# An antibody Fv against a Bacteroidota tetratricopeptide repeat protein

The binder covered a mostly helical surface near the N-terminus of a tetratricopeptide repeat protein from Bacteroidota. Phenylalanines, leucines and alanines formed a hydrophobic patch there, bordered by charged side chains and polar loops.

Target: MSSRLEKLQAFLQENPTDAFLIFALAKEFEKTGDQSRAAAQYEKLVREIPDYVGTYYHFGKLLESMGQAEQAIQMYQAGMEIAKTQGDQHAFSELAGAKLGLTDD

Starting Fv: VH: QVQLVQSGAEVKKPGSSVKVSCKASGYSFSDSLIHWVRQAPGQGLEWMGIILVFQGLTYYNQRFKGRVTITADESTSTAYMELSSLRSEDTAVYYCARLDISRGTLLYWGQGTLVTVSS VL: DIVMTQTPLSLSVTPGQPASISCRSSQSLVVIGGINLLHWYLQKPGQSPQLLIYKASNRASGVPDRFSGSGSGTDFTLKISRVEAEDVGVYYCMQNLNSRLTFGQGTKLEIK

Predicted starting complex, target first:
Amino acid sequence: MSSRLEKLQAFLQENPTDAFLIFALAKEFEKTGDQSRAAAQYEKLVREIPDYVGTYYHFGKLLESMGQAEQAIQMYQAGMEIAKTQGDQHAFSELAGAKLGLTDD
Amino acid sequence: QVQLVQSGAEVKKPGSSVKVSCKASGYSFSDSLIHWVRQAPGQGLEWMGIILVFQGLTYYNQRFKGRVTITADESTSTAYMELSSLRSEDTAVYYCARLDISRGTLLYWGQGTLVTVSS
Amino acid sequence: DIVMTQTPLSLSVTPGQPASISCRSSQSLVVIGGINLLHWYLQKPGQSPQLLIYKASNRASGVPDRFSGSGSGTDFTLKISRVEAEDVGVYYCMQNLNSRLTFGQGTKLEIK
């Protein structure tokens, strides 16, 4: 477990702005139960690399698990706009479904 | 010694799929970042996607619009790239390549797999 | 996508003479620590690409010292001080700033 975190961090030392690797690190923190460090990595992605569409669904789901439904809805909505701009129908549908699950019905 | 050995050349019809294999030896496969890159005849190199093996996490070039699926099988130390809905424009040599952590770039390349799409 | 532009696209060189290839990126490739995530590959006829230069200026193992790389930010150069017959092939610059790799168009080097 920590060996995988160390390897991801070593890759990021060589490629510190790599959205794919930052995302992989966030997922690894979730796996080990470190929600606050996972959220910090997703926040970095939203702030610095907002067009990495994978961030929004996964960060939204993390926010839900942390009891922050309002922030999760905001992430799903932001991700839907990114997916739409990119023509990514699968990501758009996934995000829309997640948002619907938290709003009224 | 580190090696990436790819499956043999294939001839495919338009509308079908191809799955190219990339067998790794000489290093820990689980820790690998494996890229797929293709080269149409007489043309340059085009990135298709990446996999982080131990997470199964993938990232694709949107140019392929969901036609590419990259997977890995740790039990056989083999990565796969599947390209669906083949077109004549997909005729190319397909390469797998492993990221080298200390150099921060692709060091080890497979020998390439020619995929020909024709009727 | 980060666009990589190589010049020239074709180069014909008398053996023993120098060669120079330019690569420009549509955005800066410098990361924290002053590292440039720009790499050079040679693809010899019928072969897979092979790494020549990594991180703008570092020669890969086994690459002769007549190959050198320089540049920073958006402008990079590969130089061959004395071209030899074995240098024939296509040279590519490549960036890997964010795991979404992009390559230059390639520069075909031929012997006159």
């Amino acid at each position: 477990m920590s060996s995988r975190l160390e390897k991801l961090q070593a890759f990021l030392q060589e490629n510190p702005t790599d959205a794919f690797l930052i995302f992989a690190l966030a997922k690894e923190f979730e796996k080990t139960g470190d929600q606050s460090r996972a959220a910090a990595q997703y926040e970095k992605l939203v702030r610095e690399i907002p067009d990495y569409v994978g961030t929004y669904y996964h960060f939204g789901k993390l926010l839900e698990s942390m009891g922050q439904a309002e922030q999760a809805i905001q992430m799903y909505q932001a991700g839907m706009e990114i997916a739409k701009t990119q023509g990514d129908q699968h990501a758009f549908s996934e995000l829309a479904g997640a948002k619907l699950g938290l709003t009224d019905d | 010694q580190v090696q990436l050995v790819q499956s043999g050349a294939e001839v495919k019809k338009p509308g079908s799929s191809v799955k190219v294999s990339c067998k790794a030896s000489g290093y820990s496969f689980s820790d690998s970042l494996i890229h797929w890159v293709r080269q149409a005849p007489g043309q340059g190199l085009e990135w298709m996607g990446i996999i982080l093996v131990f997470q199964g996490l993938t990232y694709y070039n949107q140019r392929f619009k969901g036609r590419v699926t990259i997977t890995a099988d740790e039990s056989t130390s083999t990565a796969y790239m599947e390209l669906s809905s083949l077109r004549s424009e997909d005729t190319a040599v397909y390469y797998c390549a492993r990221l080298d952590i200390s150099r921060g770039t692709l060091l080890y390349w497979g020998q390439g797999t020619l995929v020909t799409v024709s009727s | 996508d980060i666009v990589m532009t190589q010049t020239p696209l074709s180069l014909s060189v008398t053996p023993g003479q120098p060669a120079s290839i330019s690569c420009r990126s549509s955005q800066s490739l410098v990361v924290i620590g002053g590292i440039n995530l720009l790499h050079w590959y040679l693809q010899k006829p019928g072969q897979s690409p092979q790494l020549l230069i990594y991180k703008a200026s570092n020669r890969a193992s086994g690459v002769p010292d007549r190959f050198s790389g320089s540049g920073s930010g958006t402008d990079f150069t590969l130089k061959i001080s004395r071209v030899e017959a074995e240098d024939v092939g296509v040279y590519y610059c490549m960036q890997n700033l964010n795991s979404r790799l992009t390559f230059g168009q390639g520069t075909k080097l031929e012997i006159k």

All structures were computer models, and effects on binding were predicted from those models rather than measured. H: and L: mark the binder's heavy and light chains, and target residues have no prefix. Numbering is sequential along each chain. Each trial modified the template, meaning the best design so far.

## 1. H:D31Y + H:F54Q

H:Asp31 in CDR-H1 formed a salt bridge with Lys7, and H:Phe54 in CDR-H2 rested against Arg4 and Leu8. The pair of mutations caused a large predicted loss. The complex could not be modelled reliably, so the new contacts were unknown. Removing a charge pair and an aromatic contact together may have loosened the hold on the first helix.

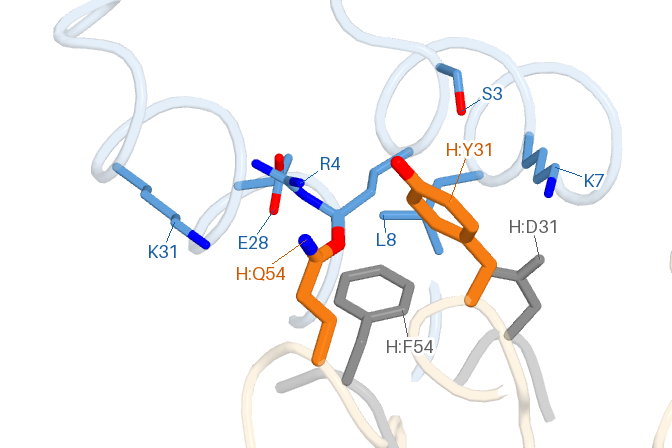
H:D31Y + H:F54Q near Arg4, Lys7 and Leu8, with old side chains gray, new ones orange and target residues blue. These views use one predicted model apiece and draw its polar contacts as dashes; the text follows the consensus of the predictions, so the two can differ.

## 2. L:I32S

L:Ile32 in CDR-L1 had no consistent contact with the target. Predicted binding was greatly improved, and this design became the template. The serine only grazed Pro16. Elsewhere, H:Leu33 gained contact with Phe20, while light-chain contacts to Asn15 and Asp18 were lost. A small polar residue may suit this edge, although the contacts did not explain so large a gain.

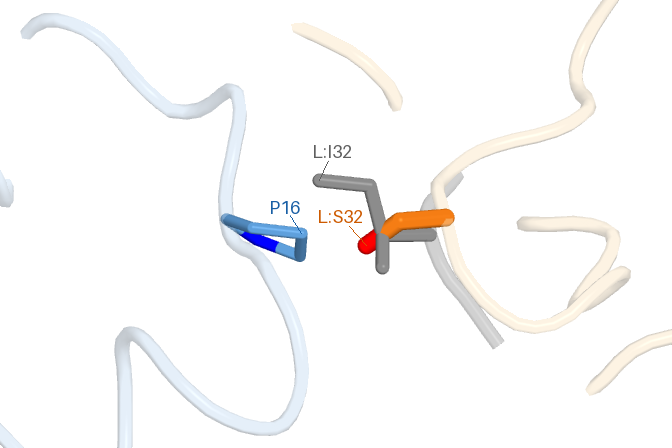
L:I32S beside Pro16.

## 3. H:F54M

The ring of H:Phe54 lay against Arg4 and Leu8. With methionine, the Fv was predicted to bind more weakly. H:Met54 touched Arg4 and made a backbone hydrogen bond to it, but lost Leu8. A flexible chain probably covered this hydrophobic spot less well than the ring.

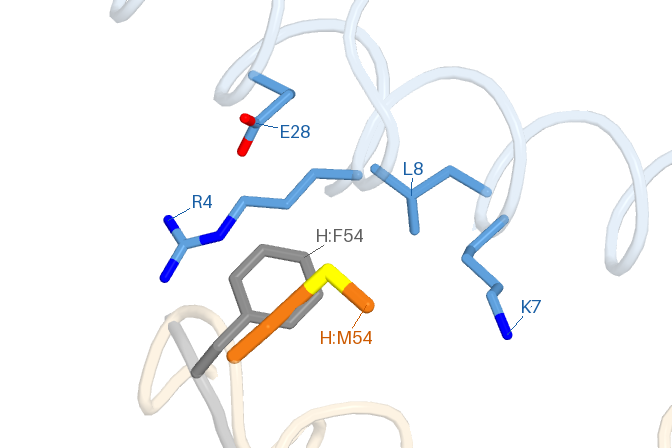
H:F54M with Arg4, Lys7, Leu8 and Glu28.

## 4. H:F54Y + H:I101Y

H:Phe54 contacted Arg4 and Leu8, while H:Ile101 in CDR-H3 contacted Ala10 and Phe11. The two tyrosines reduced predicted binding. H:Tyr54 exchanged Leu8 for a hydrogen bond to Glu28, and H:Tyr101 lay against Lys7 and Phe11. The new contacts may not have repaid the lost hydrophobic packing, but this trial could not separate the mutations.

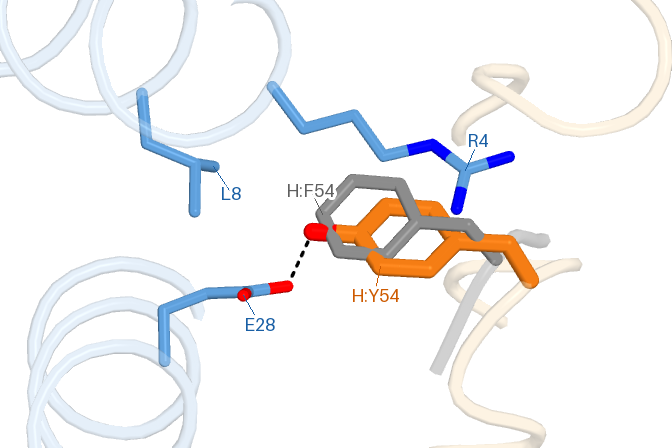
H:F54Y with Arg4, Leu8 and Glu28.

## 5. H:Q55L + H:I101T

H:Gln55 in CDR-H2 sat against Ala24, hydrogen-bonding to its backbone and to Glu28. H:Ile101 touched Ala10 and Phe11. The result was a predicted loss. Leucine kept the Ala24 contact without either hydrogen bond, and the smaller threonine reached only Phe11. Either change could have been responsible.

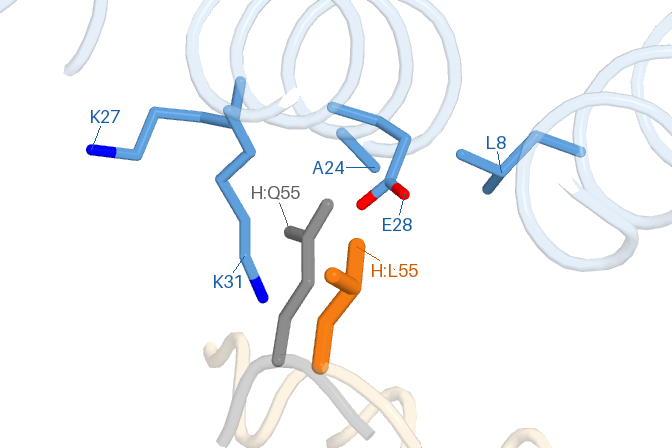
H:Q55L near Ala24, Lys27 and Glu28.

## 6. H:T58Q

H:Thr58 in CDR-H2 made only marginal contact with Phe20. Predicted binding was reduced. Glutamine was equally peripheral, and L:Ser99 even regained a backbone hydrogen bond to Asp18, so the contacts offered no explanation.

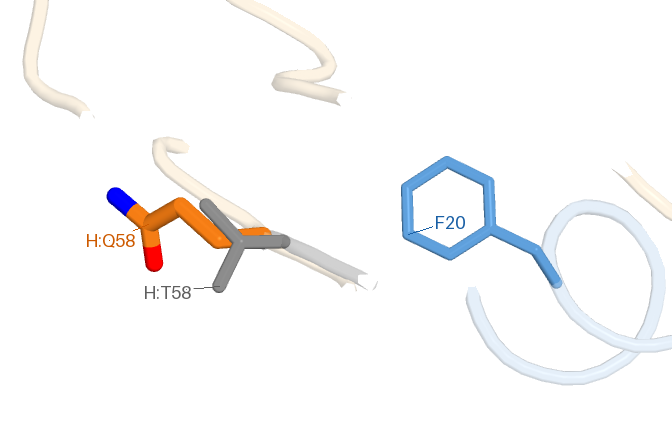
H:T58Q beside Phe20.

## 7. H:G104S + L:L37N

H:Gly104 in CDR-H3 made a backbone hydrogen bond to Asn15, and L:Leu37 in CDR-L1 brushed Glu14, Asn15 and Thr17. Together the mutations gave a predicted gain, and both entered the template.

H:Ser104 hydrogen-bonded to Asn15, while L:Asn37 had no lasting contact. New hydrogen bonds linked the H:Ile101 backbone to Asn15, the H:Phe54 backbone to Arg4, and L:Asn98 to the Ala19 backbone. These may have outweighed packing lost at Ala10, Phe11 and Pro16, though neither mutation was tested alone.

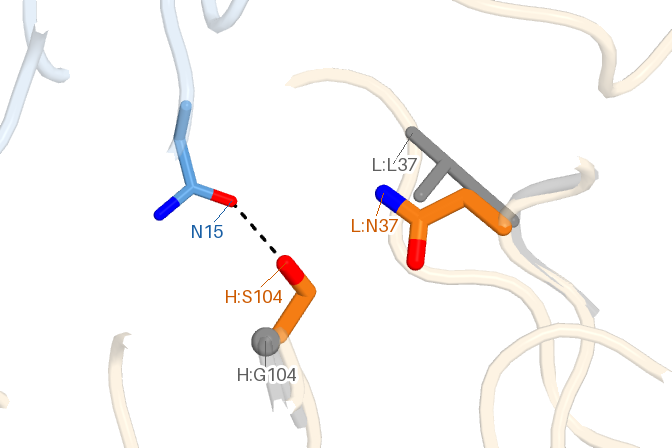
H:G104S + L:L37N near Asn15, with the old binder overlaid on the new pose.

## 8. H:Q55K + H:I101Y

H:Gln55 bonded to the Ala24 backbone and Glu28, while H:Ile101 touched Phe11 and bonded through its backbone to Asn15. This variant was predicted to bind far more weakly. H:Lys55 formed a salt bridge with Glu28 but left Ala24 and approached Lys31. H:Tyr101 contacted Lys7 and Phe11 without the Asn15 bond. Charge repulsion and lost hydrogen bonds were plausible causes, with each mutation's share unresolved.

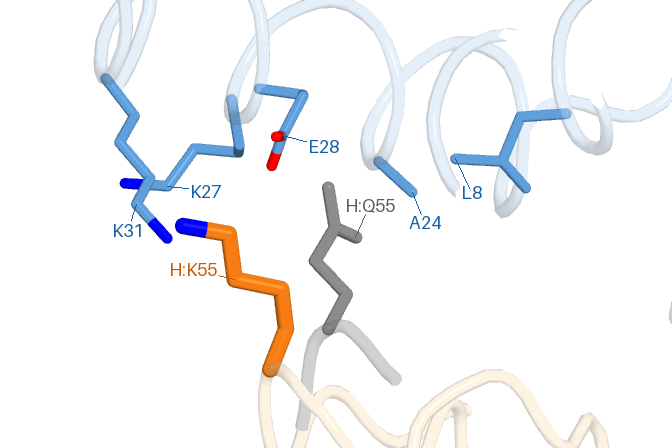
H:Q55K with Ala24, Glu28 and Lys31.

## 9. H:Q55L

The amide of H:Gln55, which linked the Ala24 backbone and Glu28, was this time the only group replaced. A large predicted loss followed. Leucine still touched Ala24 and no other contacts changed, which suggested that the two hydrogen bonds were the glutamine's main contribution.

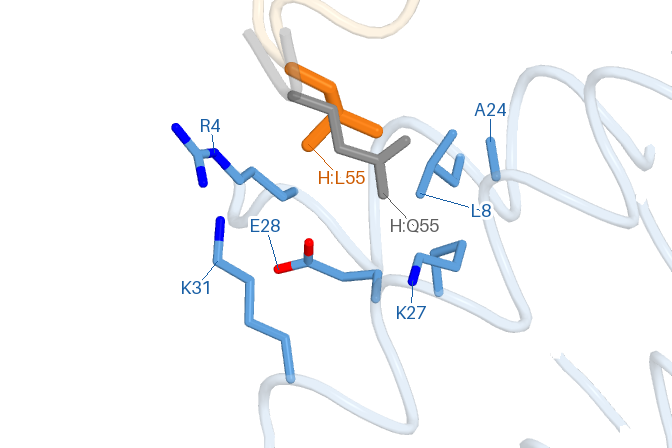
H:Q55L among Leu8, Ala24, Lys27 and Glu28.

## 10. L:N98V

L:Asn98 in CDR-L3 rested on Ala19 and hydrogen-bonded to its backbone. Valine sharply reduced predicted binding. It merely skimmed Thr17 and Asp18, and heavy-chain backbone bonds to Arg4 and Asn15 also disappeared. This position probably needed a side chain able to form hydrogen bonds.

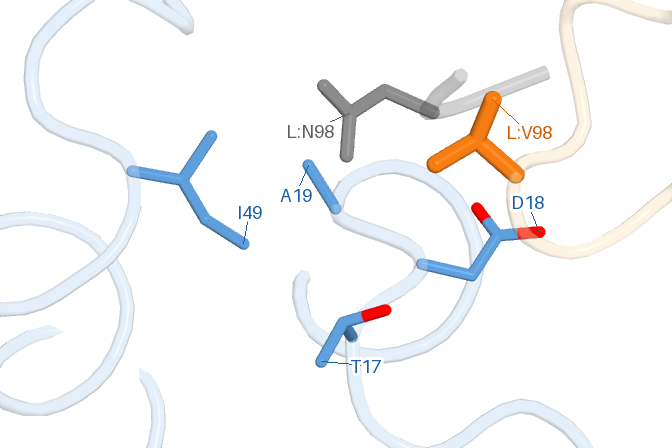
L:N98V near Thr17, Asp18, Ala19 and Ile49.

## 11. H:F54Y

In this template, H:Phe54 covered Arg4, Lys7 and Leu8 and made a backbone bond to Arg4. Adding the hydroxyl produced a predicted loss. Tyrosine again bonded to Glu28 and kept touching Arg4, but gave up Lys7 and Leu8, and two CDR-H3 bonds to Asn15 were lost. The hydroxyl apparently drew the ring away from its hydrophobic seat.

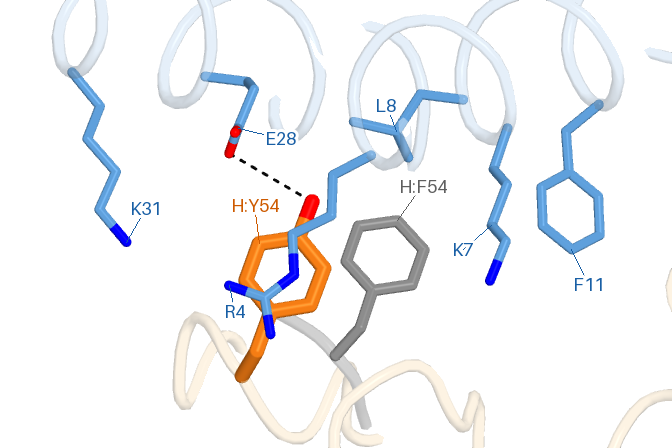
H:F54Y with Arg4, Lys7, Leu8 and Glu28.

## 12. H:L33Y

H:Leu33 in CDR-H1 nestled against Phe20 and Leu21. The tyrosine variant was predicted to bind more weakly. Its ring met Phe11 instead, the binder shifted on the target, and the H:Asp31 salt bridge moved from Lys7 to Arg4. Tyrosine was probably too bulky for this central position.

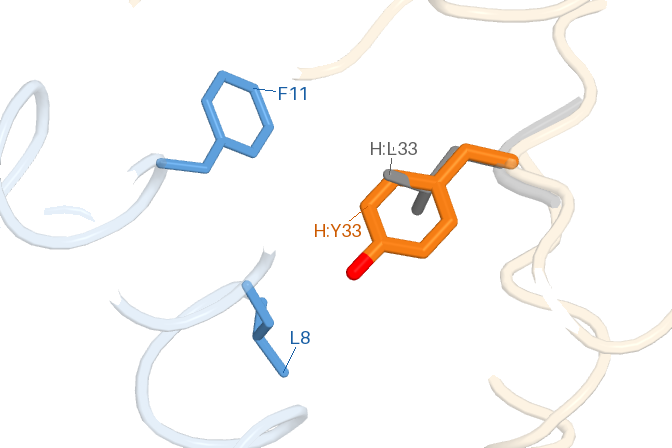
H:L33Y near Leu8 and Phe11, with the old binder overlaid on the new pose.

## 13. L:S32W

L:Ser32 lightly touched Pro16. With tryptophan, predicted binding was greatly reduced. The indole made fuller contact with Pro16, so lost contacts did not account for the result. Since serine also outperformed isoleucine, the position seemed to disfavor large hydrophobic groups.

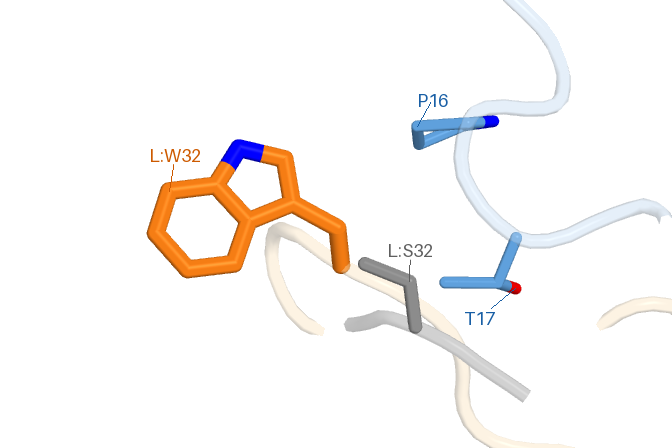
L:S32W beside Pro16 and Thr17.

## 14. H:Q55R

H:Gln55 held its hydrogen bonds to Glu28 and the Ala24 backbone. Arginine brought a large predicted loss. Like lysine, it paired with Glu28, abandoned Ala24 and came close to the positive Lys31. A salt bridge seemingly could not replace the neutral amide's two bonds, especially beside a like charge.

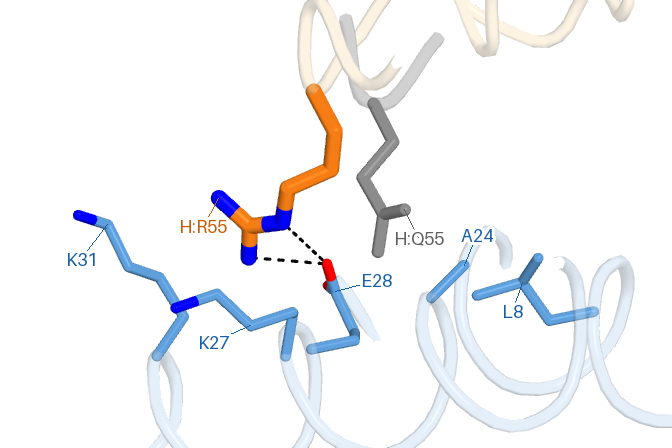
H:Q55R with Ala24, Glu28 and Lys31.

## 15. H:L99K

H:Leu99 in CDR-H3 had touched Phe11 in the starting design but had no stable contact in the template. Lysine improved predicted binding and was kept. It formed a salt bridge with Asp18, the likely source of the gain. CDR-L3 also changed partners: L:Asn98 moved its hydrogen bond from Ala19 to Asp51, and L:Ser99 traded a bond to Asp18 for one to the Phe20 backbone.

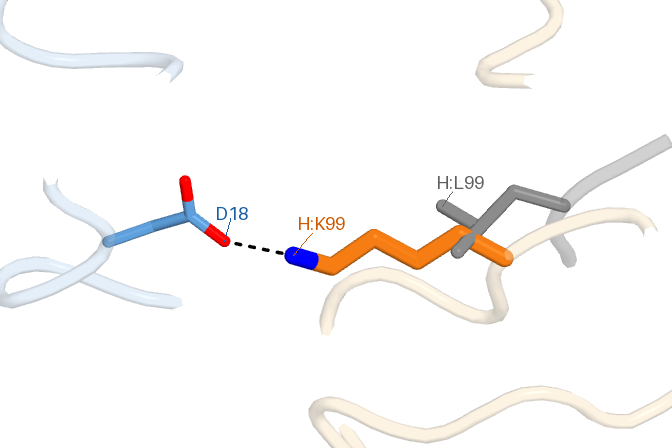
H:L99K beside Asp18.

## The final design

The best design came from trial 15 and carried H:L99K + H:G104S + L:I32S + L:L37N. It was predicted to bind far more tightly than the starting Fv, and its interface was modelled with confidence.

Final Fv: VH: QVQLVQSGAEVKKPGSSVKVSCKASGYSFSDSLIHWVRQAPGQGLEWMGIILVFQGLTYYNQRFKGRVTITADESTSTAYMELSSLRSEDTAVYYCARKDISRSTLLYWGQGTLVTVSS VL: DIVMTQTPLSLSVTPGQPASISCRSSQSLVVSGGINNLHWYLQKPGQSPQLLIYKASNRASGVPDRFSGSGSGTDFTLKISRVEAEDVGVYYCMQNLNSRLTFGQGTKLEIK

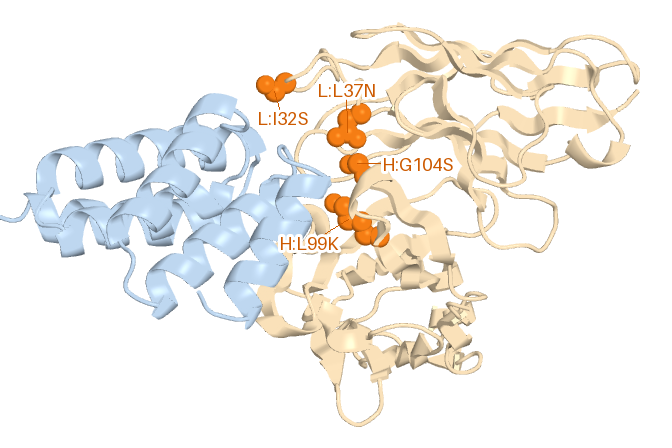
The final complex, with the target pale blue, the binder pale orange and the mutated side chains as orange spheres.

## What the predictions favored

The modelled interface centered on Phe20, enclosed by H:Leu33, H:Ile50, H:Leu52, H:Leu57 and H:Tyr59. Of these, only H:33 was varied, and leucine beat tyrosine. On the first helix, the predictions favored phenylalanine at H:54, where it reached Leu8. H:Ile101 covered Phe11 and H:Asp31 paired with Lys7, although neither was mutated alone.

Around this core, the predictions favored well-matched polar groups: glutamine at H:55 for Glu28 and the Ala24 backbone, lysine at H:99 for Asp18, and a hydrogen-bonding asparagine at L:98. Near Asn15 and Pro16, they favored a small serine at L:32, along with H:Ser104 and L:Asn37 as a pair.

The changes to avoid, by these predictions, were positive charge or leucine at H:55, methionine or tyrosine at H:54, valine at L:98, glutamine at H:58, and added bulk at H:33 or L:32.